# Side-chain changes in a minibinder against a BACON domain-containing protein

The target is a BACON domain-containing protein from Bacteroidales, possibly represented here by a single domain.

Target sequence: MDRYLMMTLLSLLFLSCSHEENSLTRKDGDWDDDIKLSKHEIVFGSDEGSEVINSEGLWWLSGVKIPQSDIWYKGNGDIHTTGELGTYEWMTLEKPTNKSLLIKVDKNTGGERNFQIVVTCGDFFDYILVTQKGVK

Starting minibinder, 78 residues: MKTYLVEVYNDNNGKLRKPFGRFYSTKSIEEIEKEVLKRVGEISKEPYLIKIYSSKRYAEYFLIAKDAKYYVQIRRVR

Modelled complex:
């Protein structure tokens, strides 16, 4: 119904997005790391597997990003949430304790694949790159 | 002066796609909420916000309309 207005609005937003490589997004403030993840990268082989990452602080799952894509999955829960966090395609996330993350991956029958897990305590965000090798 | 990055995503059952809108603002978070509602209201019917989280540096919302669902992030960048 408002196709012309939406196209005009999207054009303005697209022009803004095409210039978003400005220094502001790359200069987010140095907020204190109140999470302190034990590691920030995990590489799985092509078979199913699991690994635990620990933290010194509390956090919740902000989301799961597909690297170099404008697509991501919104996380659930708050700082008190434990247990199952969700299944994101081939990766399942669980929070066994308030300060641990269990990462499970399905068997990979295709090419190498990646997710970026995003955790937060509100003001601070941290990232875990999960890579699963492929068979091809 | 505080500067916020505001991003508005289309939300397909938790799968988010590139920001529908992205802009910087020096307004308060409350003023930004009102502006986002106004802008989305120009293209969607009867939008309202559901606050997921807020602090002085970060806020996130679902923005629910009759014909669409959006996800909104406001992050302080300066």
């Amino acid at each position: 119904m408002d196709r012309y207005l939406m196209m005009t609005l999207l054009s303005l937003l697209f022009l803004s997005c095409s210039h978003e490589e400005n220094s502001l997004t790359r200069k987010d403030g140095d907020w204190d790391d109140d999470i302190k993840l034990s590691k920030h990268e995990i590489v799985f082989g092509s078979d199913e597997g699991s690994e635990v990452i620990n933290s010194e602080g509390l956090w919740w799952l902000s989301g799961v990003k597909i690297p170099q894509s404008d697509i991501w999955y919104k996380g659930n829960g708050d700082i008190h949430t434990t247990g199952e966090l969700g299944t994101y395609e081939w990766m399942t996330l669980e929070k066994p304790t308030n300060k641990s993350l269990l990462i499970k991956v399905d068997k990979n029958t295709g090419g190498e694949r990646n997710f970026q897990i995003v955790v937060t305590c509100g003001d601070f965000f941290d990232y875990i790159l999960v890579t699963q090798k492929g068979v091809k | 002066m505080k500067t916020y990055l505001v991003e508005v995503y289309n939300d397909n059952n938790g799968k988010l796609r590139k920001p529908f809108g992205r802009f910087y603002s020096t307004k308060s978070i409350e003023e930004i909420e009102k502006e986002v509602l106004k802008r989305v209201g120009e293209i969607s019917k009867e939008p309202y916000l559901i606050k997921i989280y807020s602090s002085k540096r970060y806020a996130e919302y679902f923005l629910i309309a009759k014909d669409a669902k959006y996800y909104v992030q406001i992050r302080r960048v300066r």

The target's site includes a strand running from I71 to K74, the strand residues W60 and F125, and loops bearing D28, W31, D70, G122 and D123. All structures are model-generated, and the effects on binding are predicted from them rather than measured. Each round alters the working design, the best variant so far, and is compared with it.

## Round 1: Y71I

The Y71I variant falls far below the starting design in predicted binding. In the binder's sixth strand, Y71 rests against target W72 and K74, whereas isoleucine yields no reliable complex. A small branched side chain probably cannot replace the ring's broad surface.

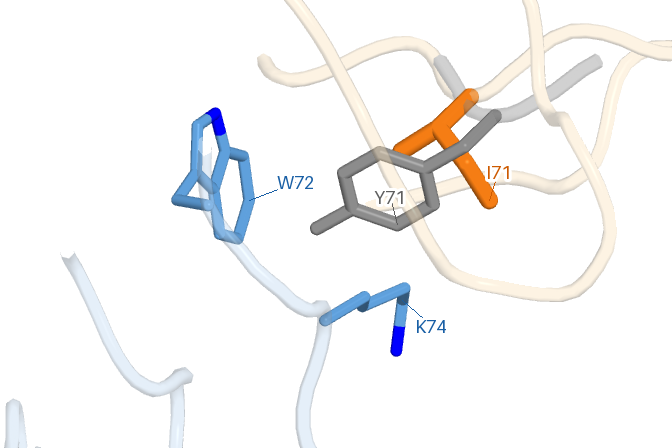
Y71I beside target W72 and K74, with the old side chain gray, the new one orange and target residues blue. In every panel, a dashed line is a polar contact in that particular model; the description keeps to bonds found in a majority of the models.

## Round 2: Y53Q and R78M

With Y53Q and R78M, the modelled association deteriorates sharply. Binder Y53 lies against target W60 and G122, while binder R78 has no lasting contact. The variant cannot be placed with confidence. Losing the ring is the likelier cause, though neither change is isolated.

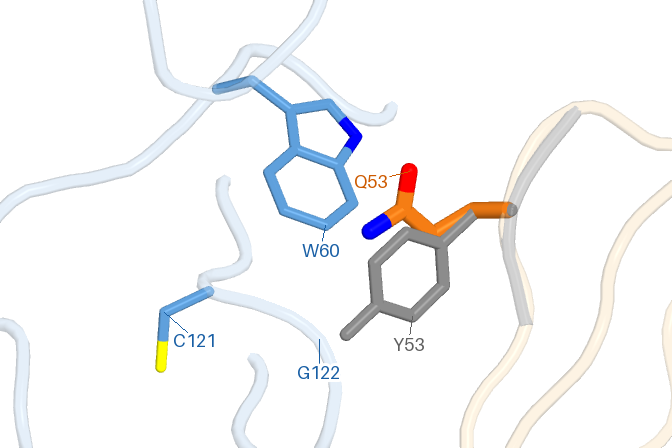
Y53Q overlaid on the earlier pose, near target W60, C121 and G122.

## Round 3: Y58Q and R76P

Once Y58Q and R76P are introduced, the design becomes a much weaker predicted binder. Binder Y58 covers target G122 and F125, and binder R76 grazes target W31. The variant has no clear binding mode, which could reflect the missing ring, proline's disruption of a strand, or both.

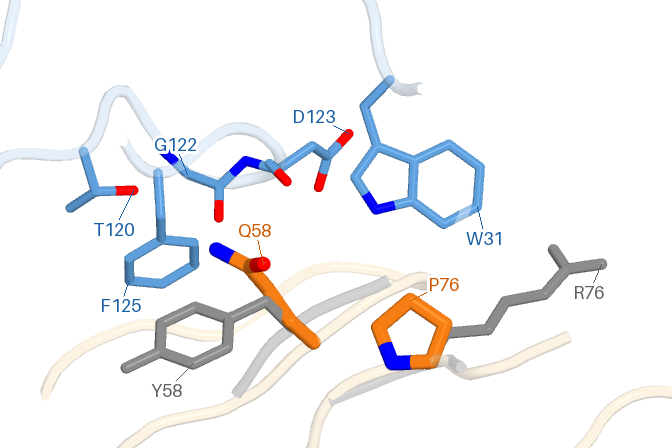
Y58Q and R76P overlaid on the earlier pose, near target W31, G122 and F125.

## Round 4: K15N

If K15N is made, predicted binding drops steeply. In the binder's second strand, K15 lies along target I71 and Y73, but asparagine leaves the complex uncertain. Lysine's long hydrocarbon stem may supply packing that a short amide cannot.

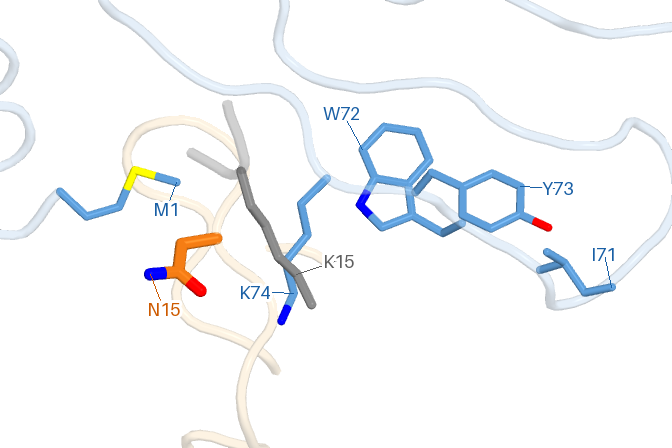
K15N with target I71, W72, Y73 and K74.

## Round 5: Y58T

Y58T yields a far looser binder in the prediction. No dependable arrangement replaces the tyrosine's contact with target G122 and F125. Because this change stands alone, it suggests that position 58 needs more bulk than threonine offers.

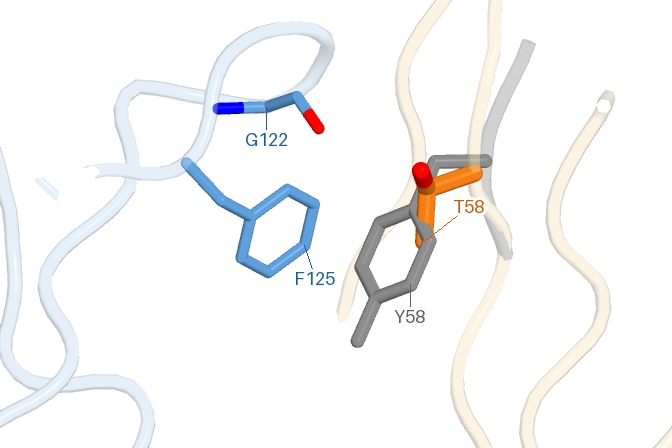
Y58T overlaid on the earlier pose, beside target G122 and F125.

## Round 6: E42R

E42R is predicted to underperform the working design. E42, in the binder's helix, has no consistent target partner, yet reversing its charge leaves the binder's placement uncertain. The contacts do not explain this.

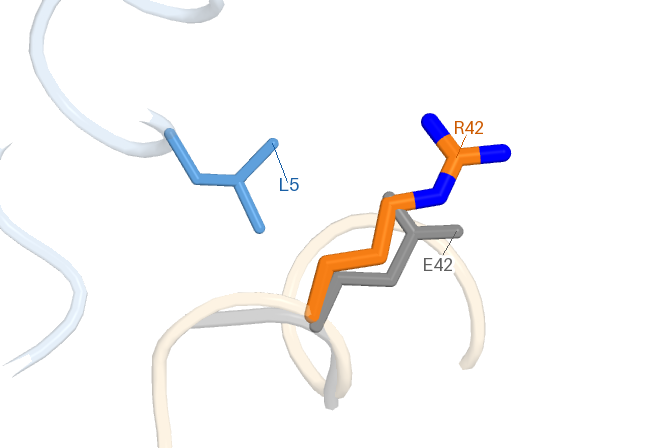
E42R overlaid on the earlier pose, with target L5.

## Round 7: R17S and F20A

With R17S and F20A, the modelled association improves greatly. Binder position 17 exchanges packing against target I71 for a glancing contact with D70. Position 20 exchanges packing against target L10 for a backbone hydrogen bond to S11, and binder R76 settles against target W31. Smaller side chains may let the binder seat better, but neither change can be credited separately. Both enter the working design.

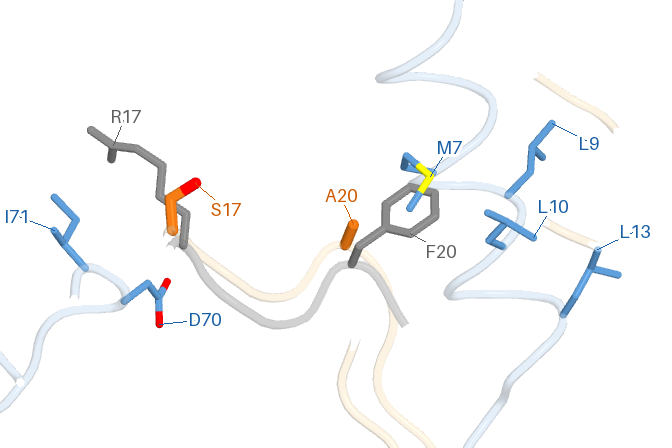
R17S and F20A among target residues including L10, D70 and I71.

## Round 8: L16T and Y71K

Once L16T and Y71K are introduced, binding is expected to be far weaker. Both original residues press against target W72 and K74, and binder L16 also forms a backbone hydrogen bond with that tryptophan. The variant has no trustworthy pose, plausibly because this patch loses hydrophobic cover.

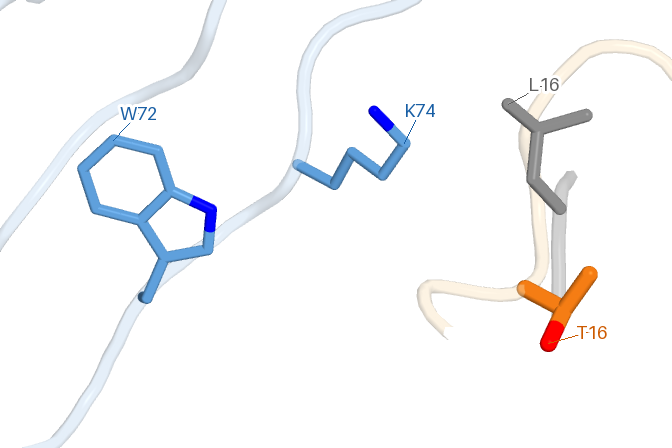
L16T beside target W72 and K74.

## Round 9: I43V and Y71R

If I43V and Y71R are made, computed binding falls sharply. Beforehand, binder I43 contacts target M6 from the helix, and binder Y71 contacts target W72 and K74. Afterwards, no convincing complex emerges. The two effects cannot be separated, although every variant lacking tyrosine at 71 fares badly.

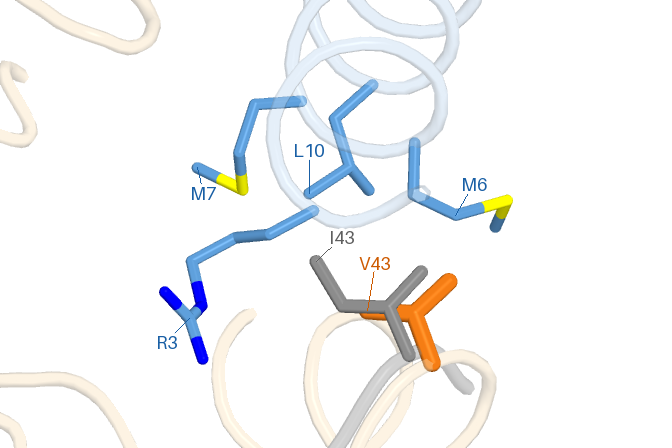
I43V overlaid on the earlier pose, near target R3, M6, M7 and L10.

## Round 10: Y58F

Y58F yields a looser predicted binder. Phenylalanine keeps the contacts with target G122 and F125, and the loss is milder than with threonine, suggesting that ring and hydroxyl both contribute. Elsewhere, binder F23 and I43 gain contacts with target C17 and L9, and target K74 trades binder F62 for a salt bridge with binder E60. The working design keeps tyrosine.

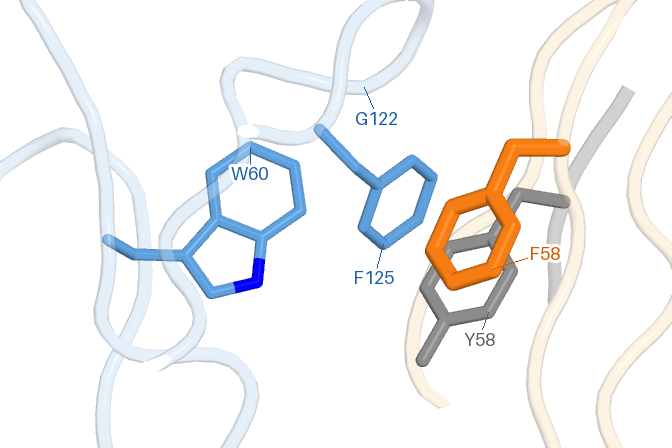
Y58F with target W60, G122 and F125.

## Round 11: F23L and R76W

The variant carrying F23L and R76W trails far behind the working design in predicted binding. Binder F23 sits against target F14, whereas leucine only brushes F14 and S18. Tryptophan at 76 retains contact with target W31. Binder N10 gains contact with target M7, and target K74 again switches from binder F62 to E60. Either change could be responsible.

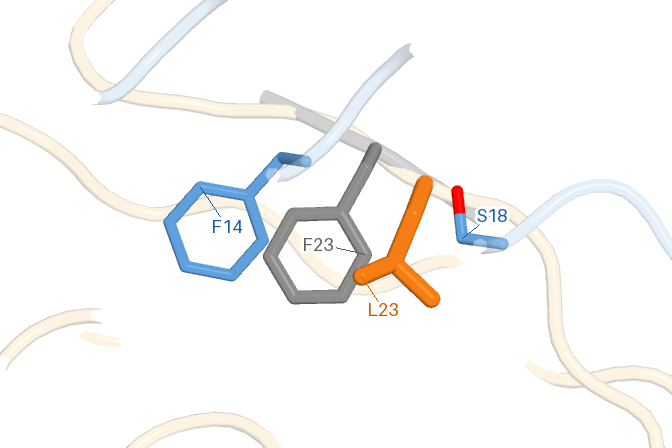
F23L beside target F14 and S18.

## Round 12: Y53M

With Y53M, the modelled association deteriorates greatly. Methionine still reaches target W60 but exchanges G122 for D78. New salt bridges, from binder R57 to target D123 and binder E60 to target K74, do not compensate. As in round 2, a flat ring seems better suited here than a flexible chain.

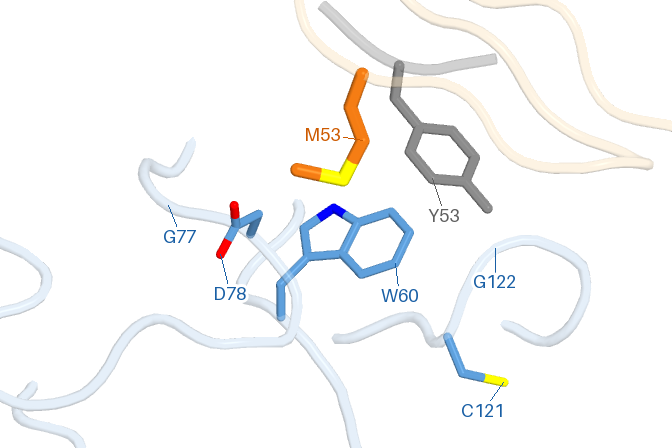
Y53M among target residues including W60, D78 and G122.

## Round 13: I43F and R76L

Once I43F and R76L are introduced, the design becomes a much weaker predicted binder. Position 43 loses target M6 and only skims F14, while leucine at 76 still meets target W31. The bulkier helix residue may fit poorly, but removing arginine could also matter.

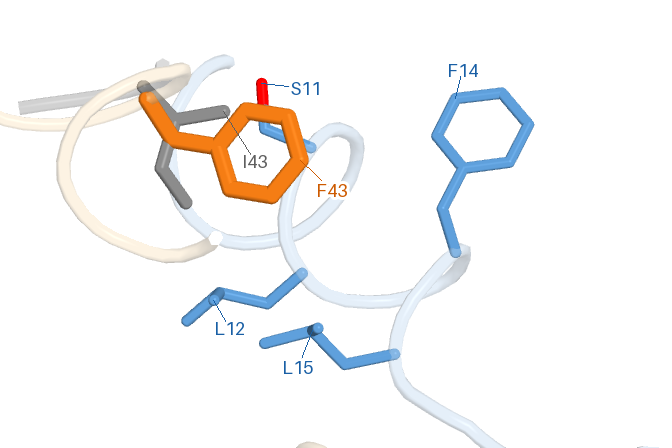
I43F near target S11, L12, F14 and L15, with the old binder overlaid on the new pose.

## Round 14: F62D

If F62D is made, predicted binding goes up. In the binder's fifth strand, F62 leans on target K74, whereas aspartate forms a salt bridge with it. The pose shifts, and binder D11 also pairs with that lysine. These attractions appear to outweigh the newly close positive charge of binder K69. F62D joins the working design.

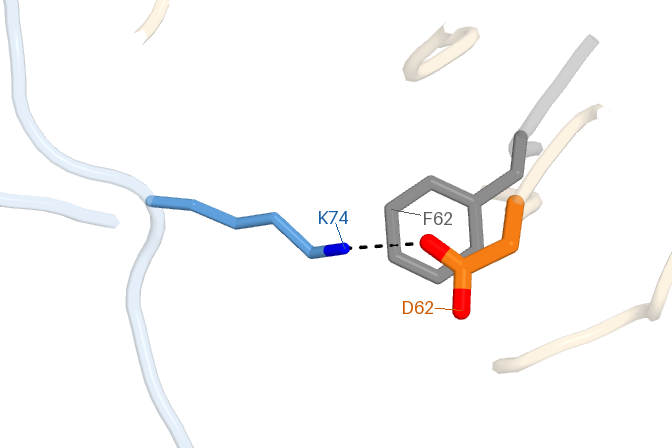
F62D beside target K74.

## Round 15: L16F

L16F yields a far looser binder in the model. Phenylalanine preserves the backbone hydrogen bond to target W72 and the packing against W72 and K74. However, the binder moves, and its D11 salt bridge to target K74 disappears, as does the close approach of binder K69. The larger ring probably disturbs the fit around the target lysine.

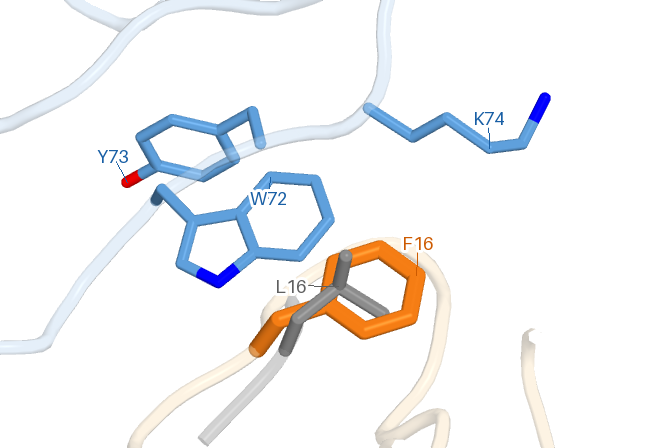
L16F near target W72, Y73 and K74, with the old binder overlaid on the new pose.

## Round 16: R75K

R75K is predicted to outperform the working design. Both side chains lie against target F125, and the starting design's salt bridge from R75 to target D28 is already absent before this change. The pose shifts, but the contacts offer no clear explanation for the gain. R75K is kept.

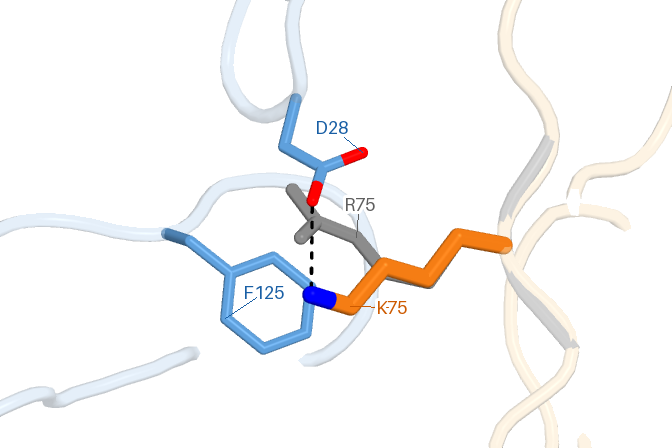
R75K near target D28 and F125, with the old binder overlaid on the new pose.

## R17S, F20A, F62D and R75K together

The best design overall carries these four changes. It ranks far above the start in predicted binding, and its interface is modelled with confidence.

Final sequence: MKTYLVEVYNDNNGKLSKPAGRFYSTKSIEEIEKEVLKRVGEISKEPYLIKIYSSKRYAEYDLIAKDAKYYVQIKRVR

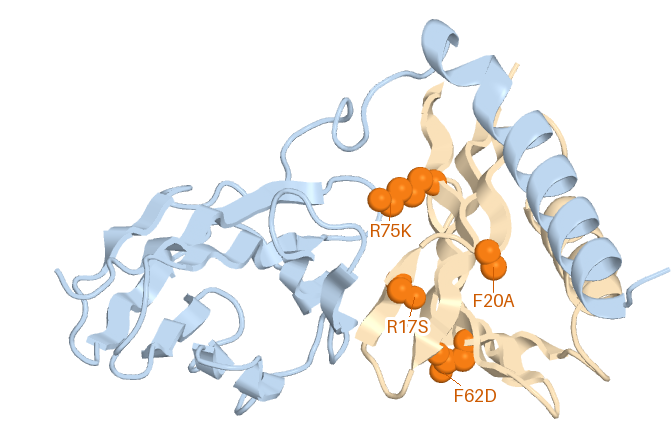
The whole final complex, with the target pale blue, the binder pale orange and side chains that differ from the start as orange spheres.

## What the target wants from a binder

The predictions favor backbone pairing of binder G14 and L16 with target K74 and W72. Around this, they favor a long side chain at binder position 15 against target I71 and Y73, leucine at 16, and tyrosine at 71 against target W72 and K74. Aspartate at 62, supported by binder D11, complements the charge of target K74.

On the other patch, the predictions favor tyrosines at binder positions 53 and 58, covering target W60, G122 and F125, and lysine over arginine at 75. Binder R57 and R76 rest against target W31, though neither is varied alone. Small residues at 17 and 20 are favored as a pair.

The predictions argue against replacing the tyrosines at 53, 58 or 71, shortening binder K15, enlarging binder L16 or reversing the charge of binder E42. Added salt bridges do not appear to make up for a lost interface tyrosine.